The target was the actinorhodin polyketide synthase acyl carrier protein from Pseudonocardia: MDRTTTPEQEKLDAPLLAELMTRAAGAPESVPGDFLDAPFEDLGYDSLALLETAGLIQARWSTALPDAVVVEARTPRELIALVNDAIASR

The starting design was a 65-residue minibinder: SPLSARDERILKILRPKMPPEDAAEIERILRERADVLDEPETTAILREWRMGRRSAEEVVRELRR

This is the structural model for those sequences.
Amino acid sequence: MDRTTTPEQEKLDAPLLAELMTRAAGAPESVPGDFLDAPFEDLGYDSLALLETAGLIQARWSTALPDAVVVEARTPRELIALVNDAIASR
Amino acid sequence: SPLSARDERILKILRPKMPPEDAAEIERILRERADVLDEPETTAILREWRMGRRSAEEVVRELRR
């Protein structure tokens, strides 16, 4: 009996975040340097776009993300850290 | 006039979440006034709508001013 499963996405990473951002509010702008460290402002993402993205995140992992906390994340790296802390605390 | 990338992003957020006639009116306003989304009051109004504090009709009314 041999069962092979694809690992389920247990936490947020940069490729998945970019996918969710694109689904929520359209593809982020291309930037020089690392996507993870680009301010959301440079990616074309204001607080409304971030809140939409956070809605998809909350639905995917059934976790709560307070709006005030979400809009304080300046970069994808910061948002990913916030989200993964929330997932771990479910 | 053509919509900017930022205009398109906002409309993508709005369309599934408000009555089609209100979204269409916001699109018309964005096409007529190229810098509407540059105004901080516009961003605040849209955020209040997203949070459930304003109706779509109120957003349209505010943007027409």

The site combined a loop, target A25 to E29, with a stretch from target G44 to E52 that offered leucines flanked by acids. Binder helix 1 presented R9, K12, I13 and K17, and helix 3 presented R47 and R50. Below, residues are the binder's unless marked as the target's, and each candidate is compared with the incumbent, the best design so far. Nothing was assayed; all structures and binding effects were computed.

## Candidate 1

The edits R to I at position 9, K to L at 12 and R to M at 50 severely compromised predicted affinity. R9 had hydrogen-bonded to the backbone of target A25, G26, A27 and G44 and paired with target E29. K12 had rested on target A25 and G26, and R50 had paired with target E52. Hydrophobic replacements could not supply those polar bonds, and no reliable pose emerged.

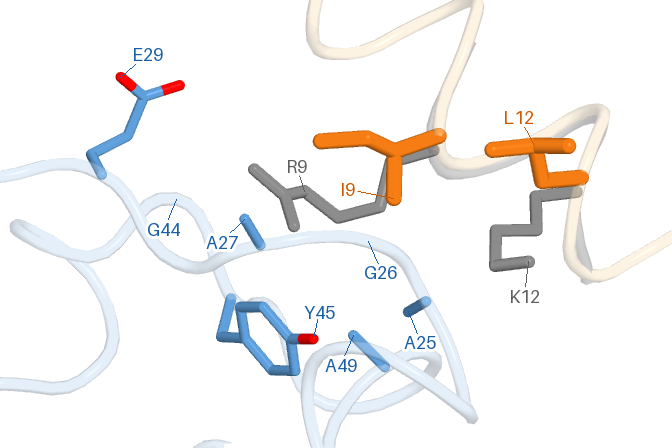
R to I at 9 and K to L at 12, overlaid on the incumbent's pose, with old side chains gray, new ones orange and target residues including A25, G26 and E29 blue. Dashes in these pictures mark polar contacts in a single prediction; the description keeps to bonds found in a majority of the models.

## Candidate 2

I'd call T to E at position 43 a heavy loser for predicted binding. T43, in helix 3, had only grazed target D46, and the variant could not be placed confidently. Repulsion between the acids may have contributed in this sequence context.

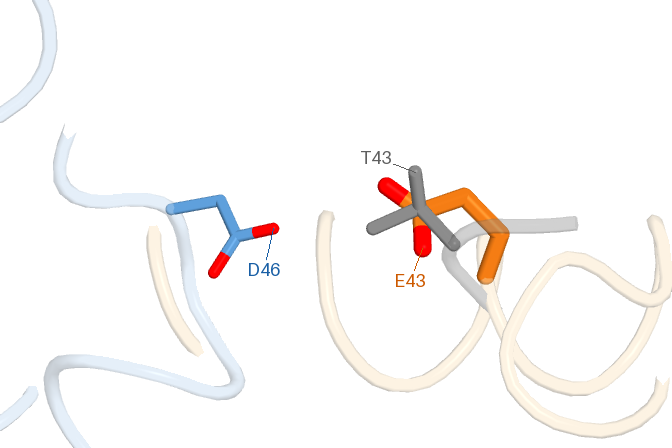
T to E at 43, beside target D46.

## Candidate 3

The takeaway for L to M at position 46: modelled binding deteriorated sharply. L46, in helix 3, had just brushed target L48, and methionine left the docking uncertain. So faint a contact did not explain the loss.

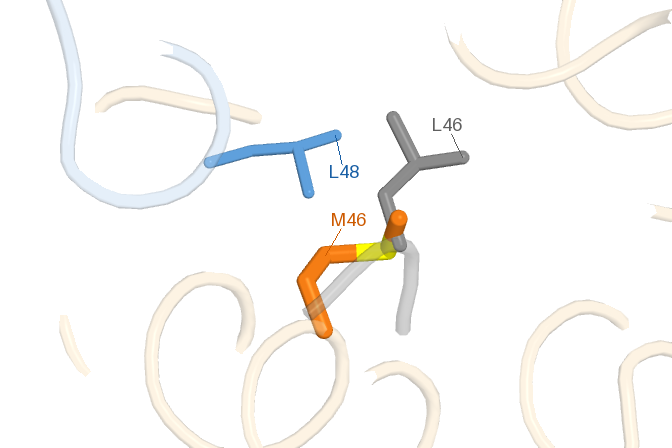
L to M at 46, with target L48.

## Candidate 4

I to W at position 13 was unfavorable for predicted binding. I13 had nestled among target A25, L48, A49 and E52. Tryptophan gave no dependable pose, perhaps because its ring fitted that space poorly.

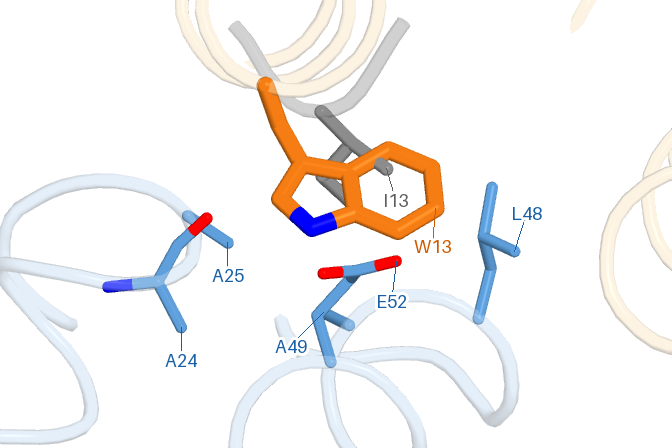
I to W at 13, overlaid on the incumbent's pose near target A25, L48 and E52.

## Candidate 5

What R to A at position 9 did to computed binding was weaken it greatly. No convincing complex formed. Alanine could neither donate side-chain hydrogen bonds to the target loop nor pair with target E29, which suggested that R9 was an anchor.

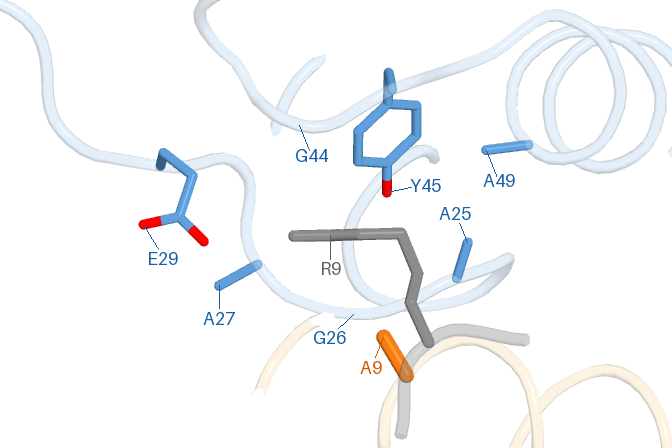
R to A at 9, overlaid on the incumbent's pose near target A25, E29 and G44.

## Candidate 6

Swapped into the incumbent, K to T at position 17 impaired predicted binding. K17 had lain against target E52 in a salt bridge. Short, neutral threonine could not replace that pairing, a likely reason the pose became uncertain.

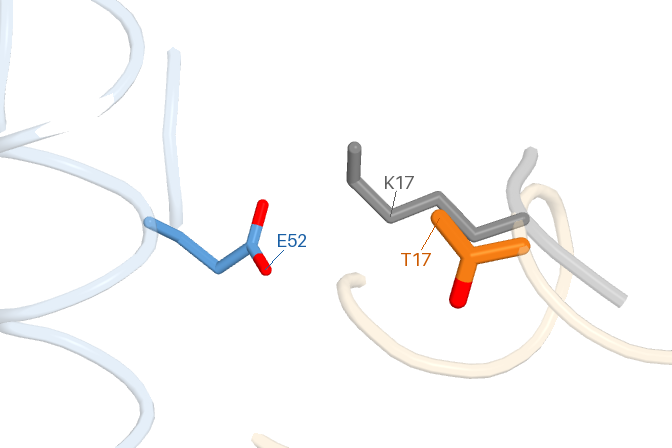
K to T at 17, with target E52.

## Candidate 7

The edits T to V at position 42, T to E at 43 and R to Y at 50 greatly boosted predicted affinity, and all were carried forward. Y50 traded arginine's salt bridge with target E52 for a hydrogen bond, kept the bond to target L51's backbone, and packed against target L48, L51 and E52. A ring tipped with a hydroxyl plausibly suited these leucines beside an acid.

E43 hydrogen-bonded to the backbone and side chain of target S47, despite pressing against the like charge of target D46. V42 stayed off the target, as T42 had. Elsewhere, K12 gained packing with target A24 and L46 with target L48, while K17 lost its packing with target E52 but kept the salt bridge. E43 alone had fared badly, so its effect seemed to depend on its companions or be outweighed by them; no single edit could take the credit.

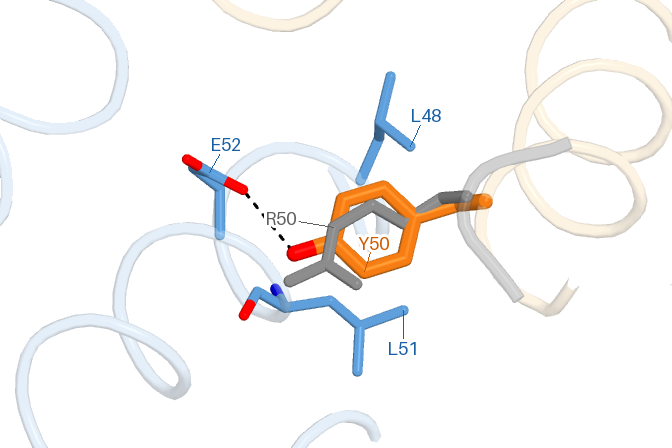
R to Y at 50, among target L48, L51 and E52.

## Candidate 8

I'd call K to R at position 12, M to L at 18 and R to E at 28 roughly neutral for predicted binding, and the incumbent stood. R12 stayed against target A25 and G26, exchanging contact with target A24 for a hydrogen bond to target T22's backbone. Positions 18, in a loop, and 28, in helix 2, made no lasting target contact before or after.

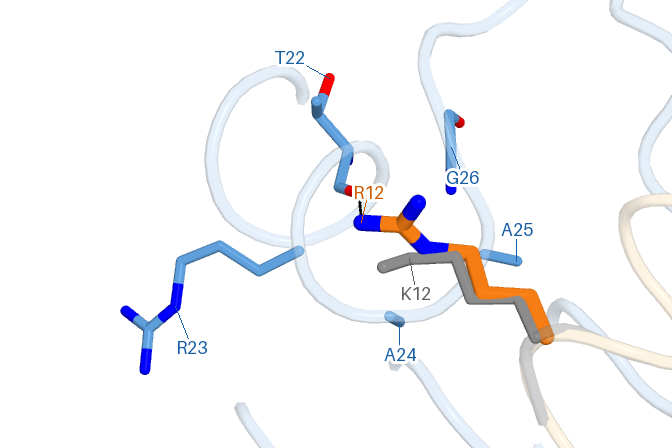
K to R at 12, alongside target T22 to G26.

## Candidate 9

The takeaway for L to F at position 46: modelled binding improved, and this became the incumbent. F46 only skimmed target L48, where leucine had packed, but I10 now settled against that target residue. The ring may have helped indirectly, by adjusting how binder helices 1 and 3 sat together.

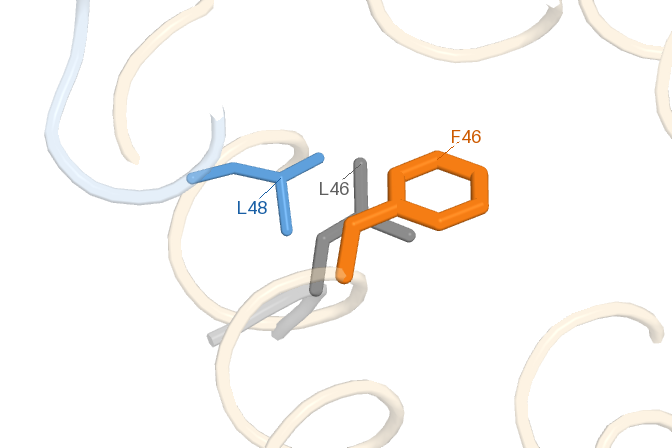
L to F at 46, with target L48.

## Candidate 10

M to P at position 51 was highly unfavorable for predicted binding. M51 had leaned on target D67. Proline, lacking a backbone NH, probably distorted helix 3 as well as removing that contact, and no reliable pose remained.

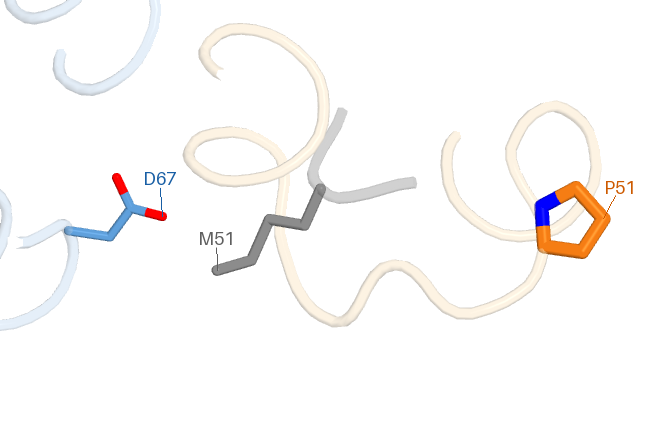
M to P at 51, overlaid on the incumbent's pose near target D67.

## Candidate 11

What R to M at position 9, K to S at 12 and Y to S at 50 did to computed binding was weaken it drastically. The complex was left undefined. Methionine lacked R9's hydrogen-bond donors, and the serines were presumably too small to cover the target loop and leucines as K12 and Y50 had.

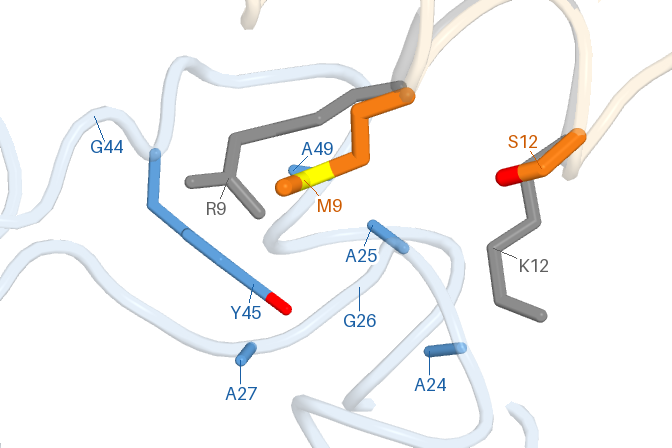
R to M at 9 and K to S at 12, overlaid on the incumbent's pose near target A24, A25 and G44.

## Candidate 12

Swapped into the incumbent, A to Y at position 5 impaired predicted binding. Either side chain, early in helix 1, scarcely reached target E29. However, R9 lost its salt bridge to that glutamate, which may account for the decline.

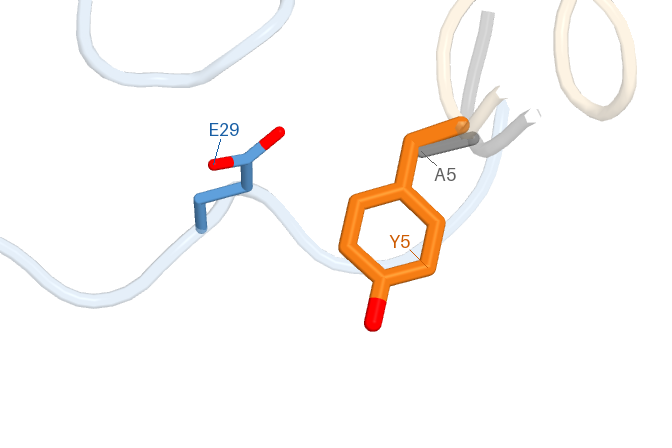
A to Y at 5, beside target E29.

## Candidate 13

The edits R to M at position 9, K to R at 12 and K to T at 17 badly compromised predicted affinity. No trustworthy pose appeared. R12 had been tolerated in candidate 8, so the likelier causes were losing R9's bonds to the target loop and K17's pairing with target E52.

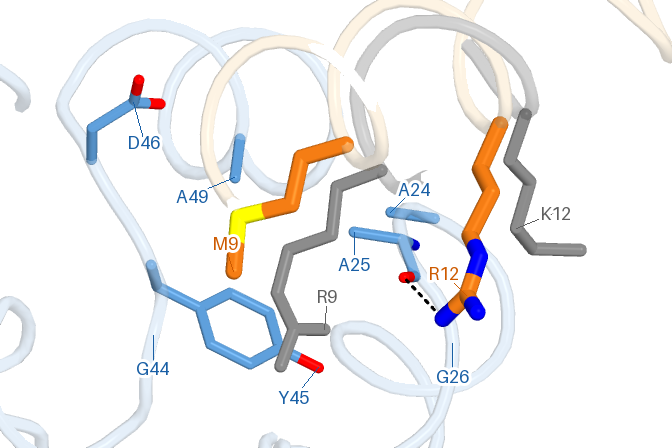
R to M at 9 and K to R at 12, near target A25, G26 and G44.

## Candidate 14

I'd call K to R at position 12, E to R at 43 and Y to M at 50 a major loser for modelled binding. Docking became uncertain. Arginine could not accept hydrogen bonds from target S47 as glutamate could, and methionine had no hydroxyl for target E52. Either change might have contributed.

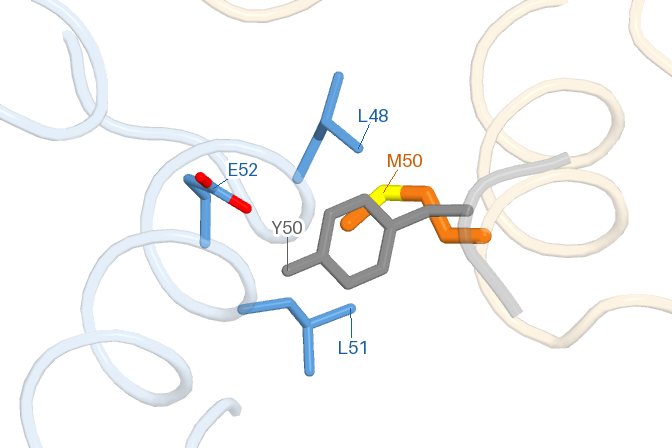
Y to M at 50, overlaid on the incumbent's pose near target L48, L51 and E52.

## Candidate 15

The takeaway for A to V at position 5, K to Y at 12 and M to R at 51: predicted binding deteriorated steeply. V5 packed against target E29, and Y12 kept target A24 and A25 but lost target G26. R51 replaced packing with a salt bridge to target D67, and R9 gained a hydrogen bond to target L43's backbone. These plausible contacts did not explain the drop.

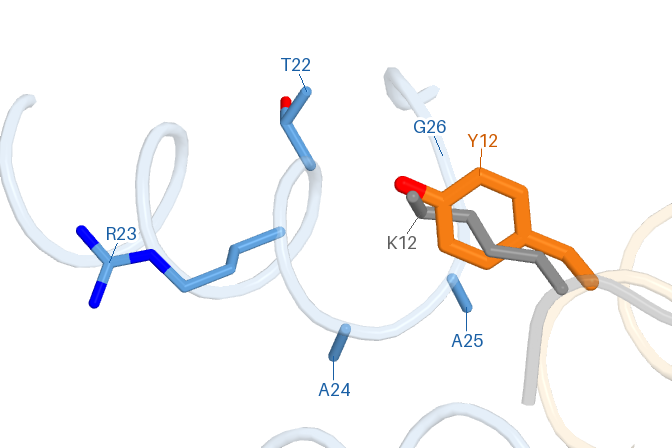
K to Y at 12, alongside target T22 to G26.

## Candidate 16

Together, R to K at position 9, K to R at 17 and F to L at 46 were very unfavorable for computed binding. R17 still paired with target E52, and L46, like F46, grazed target L48. K9 retained the salt bridge to target E29 and the backbone bond to target A27, but lost those to target A25, G26 and G44. K12 also slipped off target A24. Charge alone seemed insufficient at position 9, although undoing F46 probably cost something too.

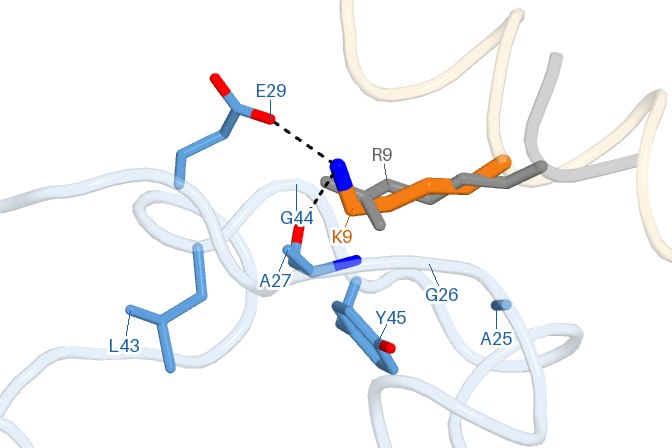
R to K at 9, among target A25, G26, A27, E29 and G44.

## Candidate 17

What R to K at position 9, I to V at 13 and F to W at 46 did to predicted binding was weaken it severely. No pose was convincing. Lysine offered the target loop fewer donors, valine had less reach toward target A25 and L48, and tryptophan added bulk near the latter. Their effects could not be separated.

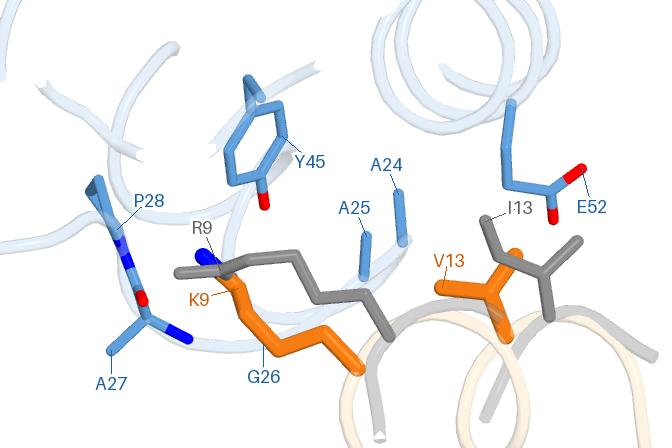
R to K at 9 and I to V at 13, overlaid on the incumbent's pose near target A25, Y45 and E52.

## Candidate 18

Swapped into the incumbent, K to H at position 17 greatly impaired modelled binding. Placement on the target became unreliable. Histidine, shorter and mostly uncharged, probably failed to sustain K17's salt bridge to target E52, consistent with the threonine result.

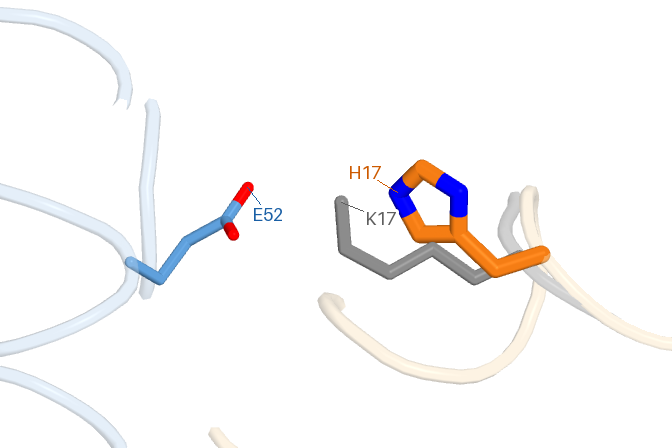
K to H at 17, overlaid on the incumbent's pose near target E52.

## Candidate 19

The edit I to M at position 13 heavily compromised predicted affinity. I13 had fitted against target A25, L48 and E52, whereas methionine yielded no dependable complex. Taken with the tryptophan result, this suggested that isoleucine's compact, branched shape mattered beyond its hydrophobicity.

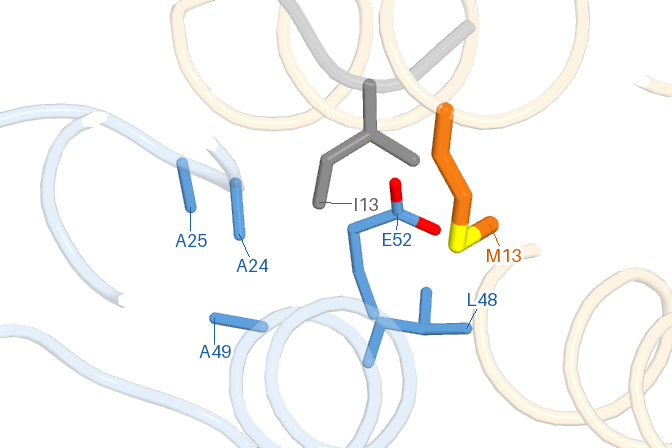
I to M at 13, among target A25, L48 and E52.

## The best design and the site's preferences

Candidate 9, carrying V42, E43, F46 and Y50, was best overall, with a confidently modelled interface and far better predicted binding than the start: SPLSARDERILKILRPKMPPEDAAEIERILRERADVLDEPEVEAIFREWYMGRRSAEEVVRELRR

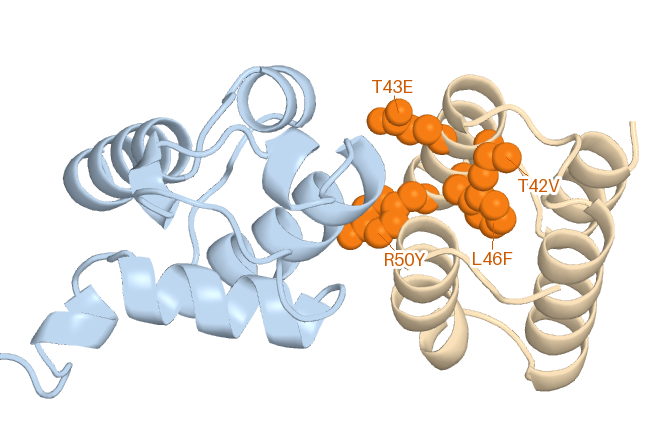
The final complex, with the target pale blue, the binder pale orange and side chains that differ from the start as orange spheres.

On helix 1, the predictions favored arginine at 9 to bond with the target's loop backbone and target E29, isoleucine at 13 between target A25 and L48, and lysine at 17 to pair with target E52. Position 12 appeared to accept either long basic side chain against the loop.

On helix 3, they favored tyrosine at 50 over the target's leucines and glutamate at 43 facing target S47, supported only as a set with V42. Phenylalanine at 46 helped as a single edit to that set. Methionine at 51 met target D67, and R47, never varied, contacted target S47 and L51.

The predictions disfavored replacing R9, reshaping I13, removing the charge at 17, and introducing E43 alone, tyrosine at 5, methionine at 46 or proline at 51.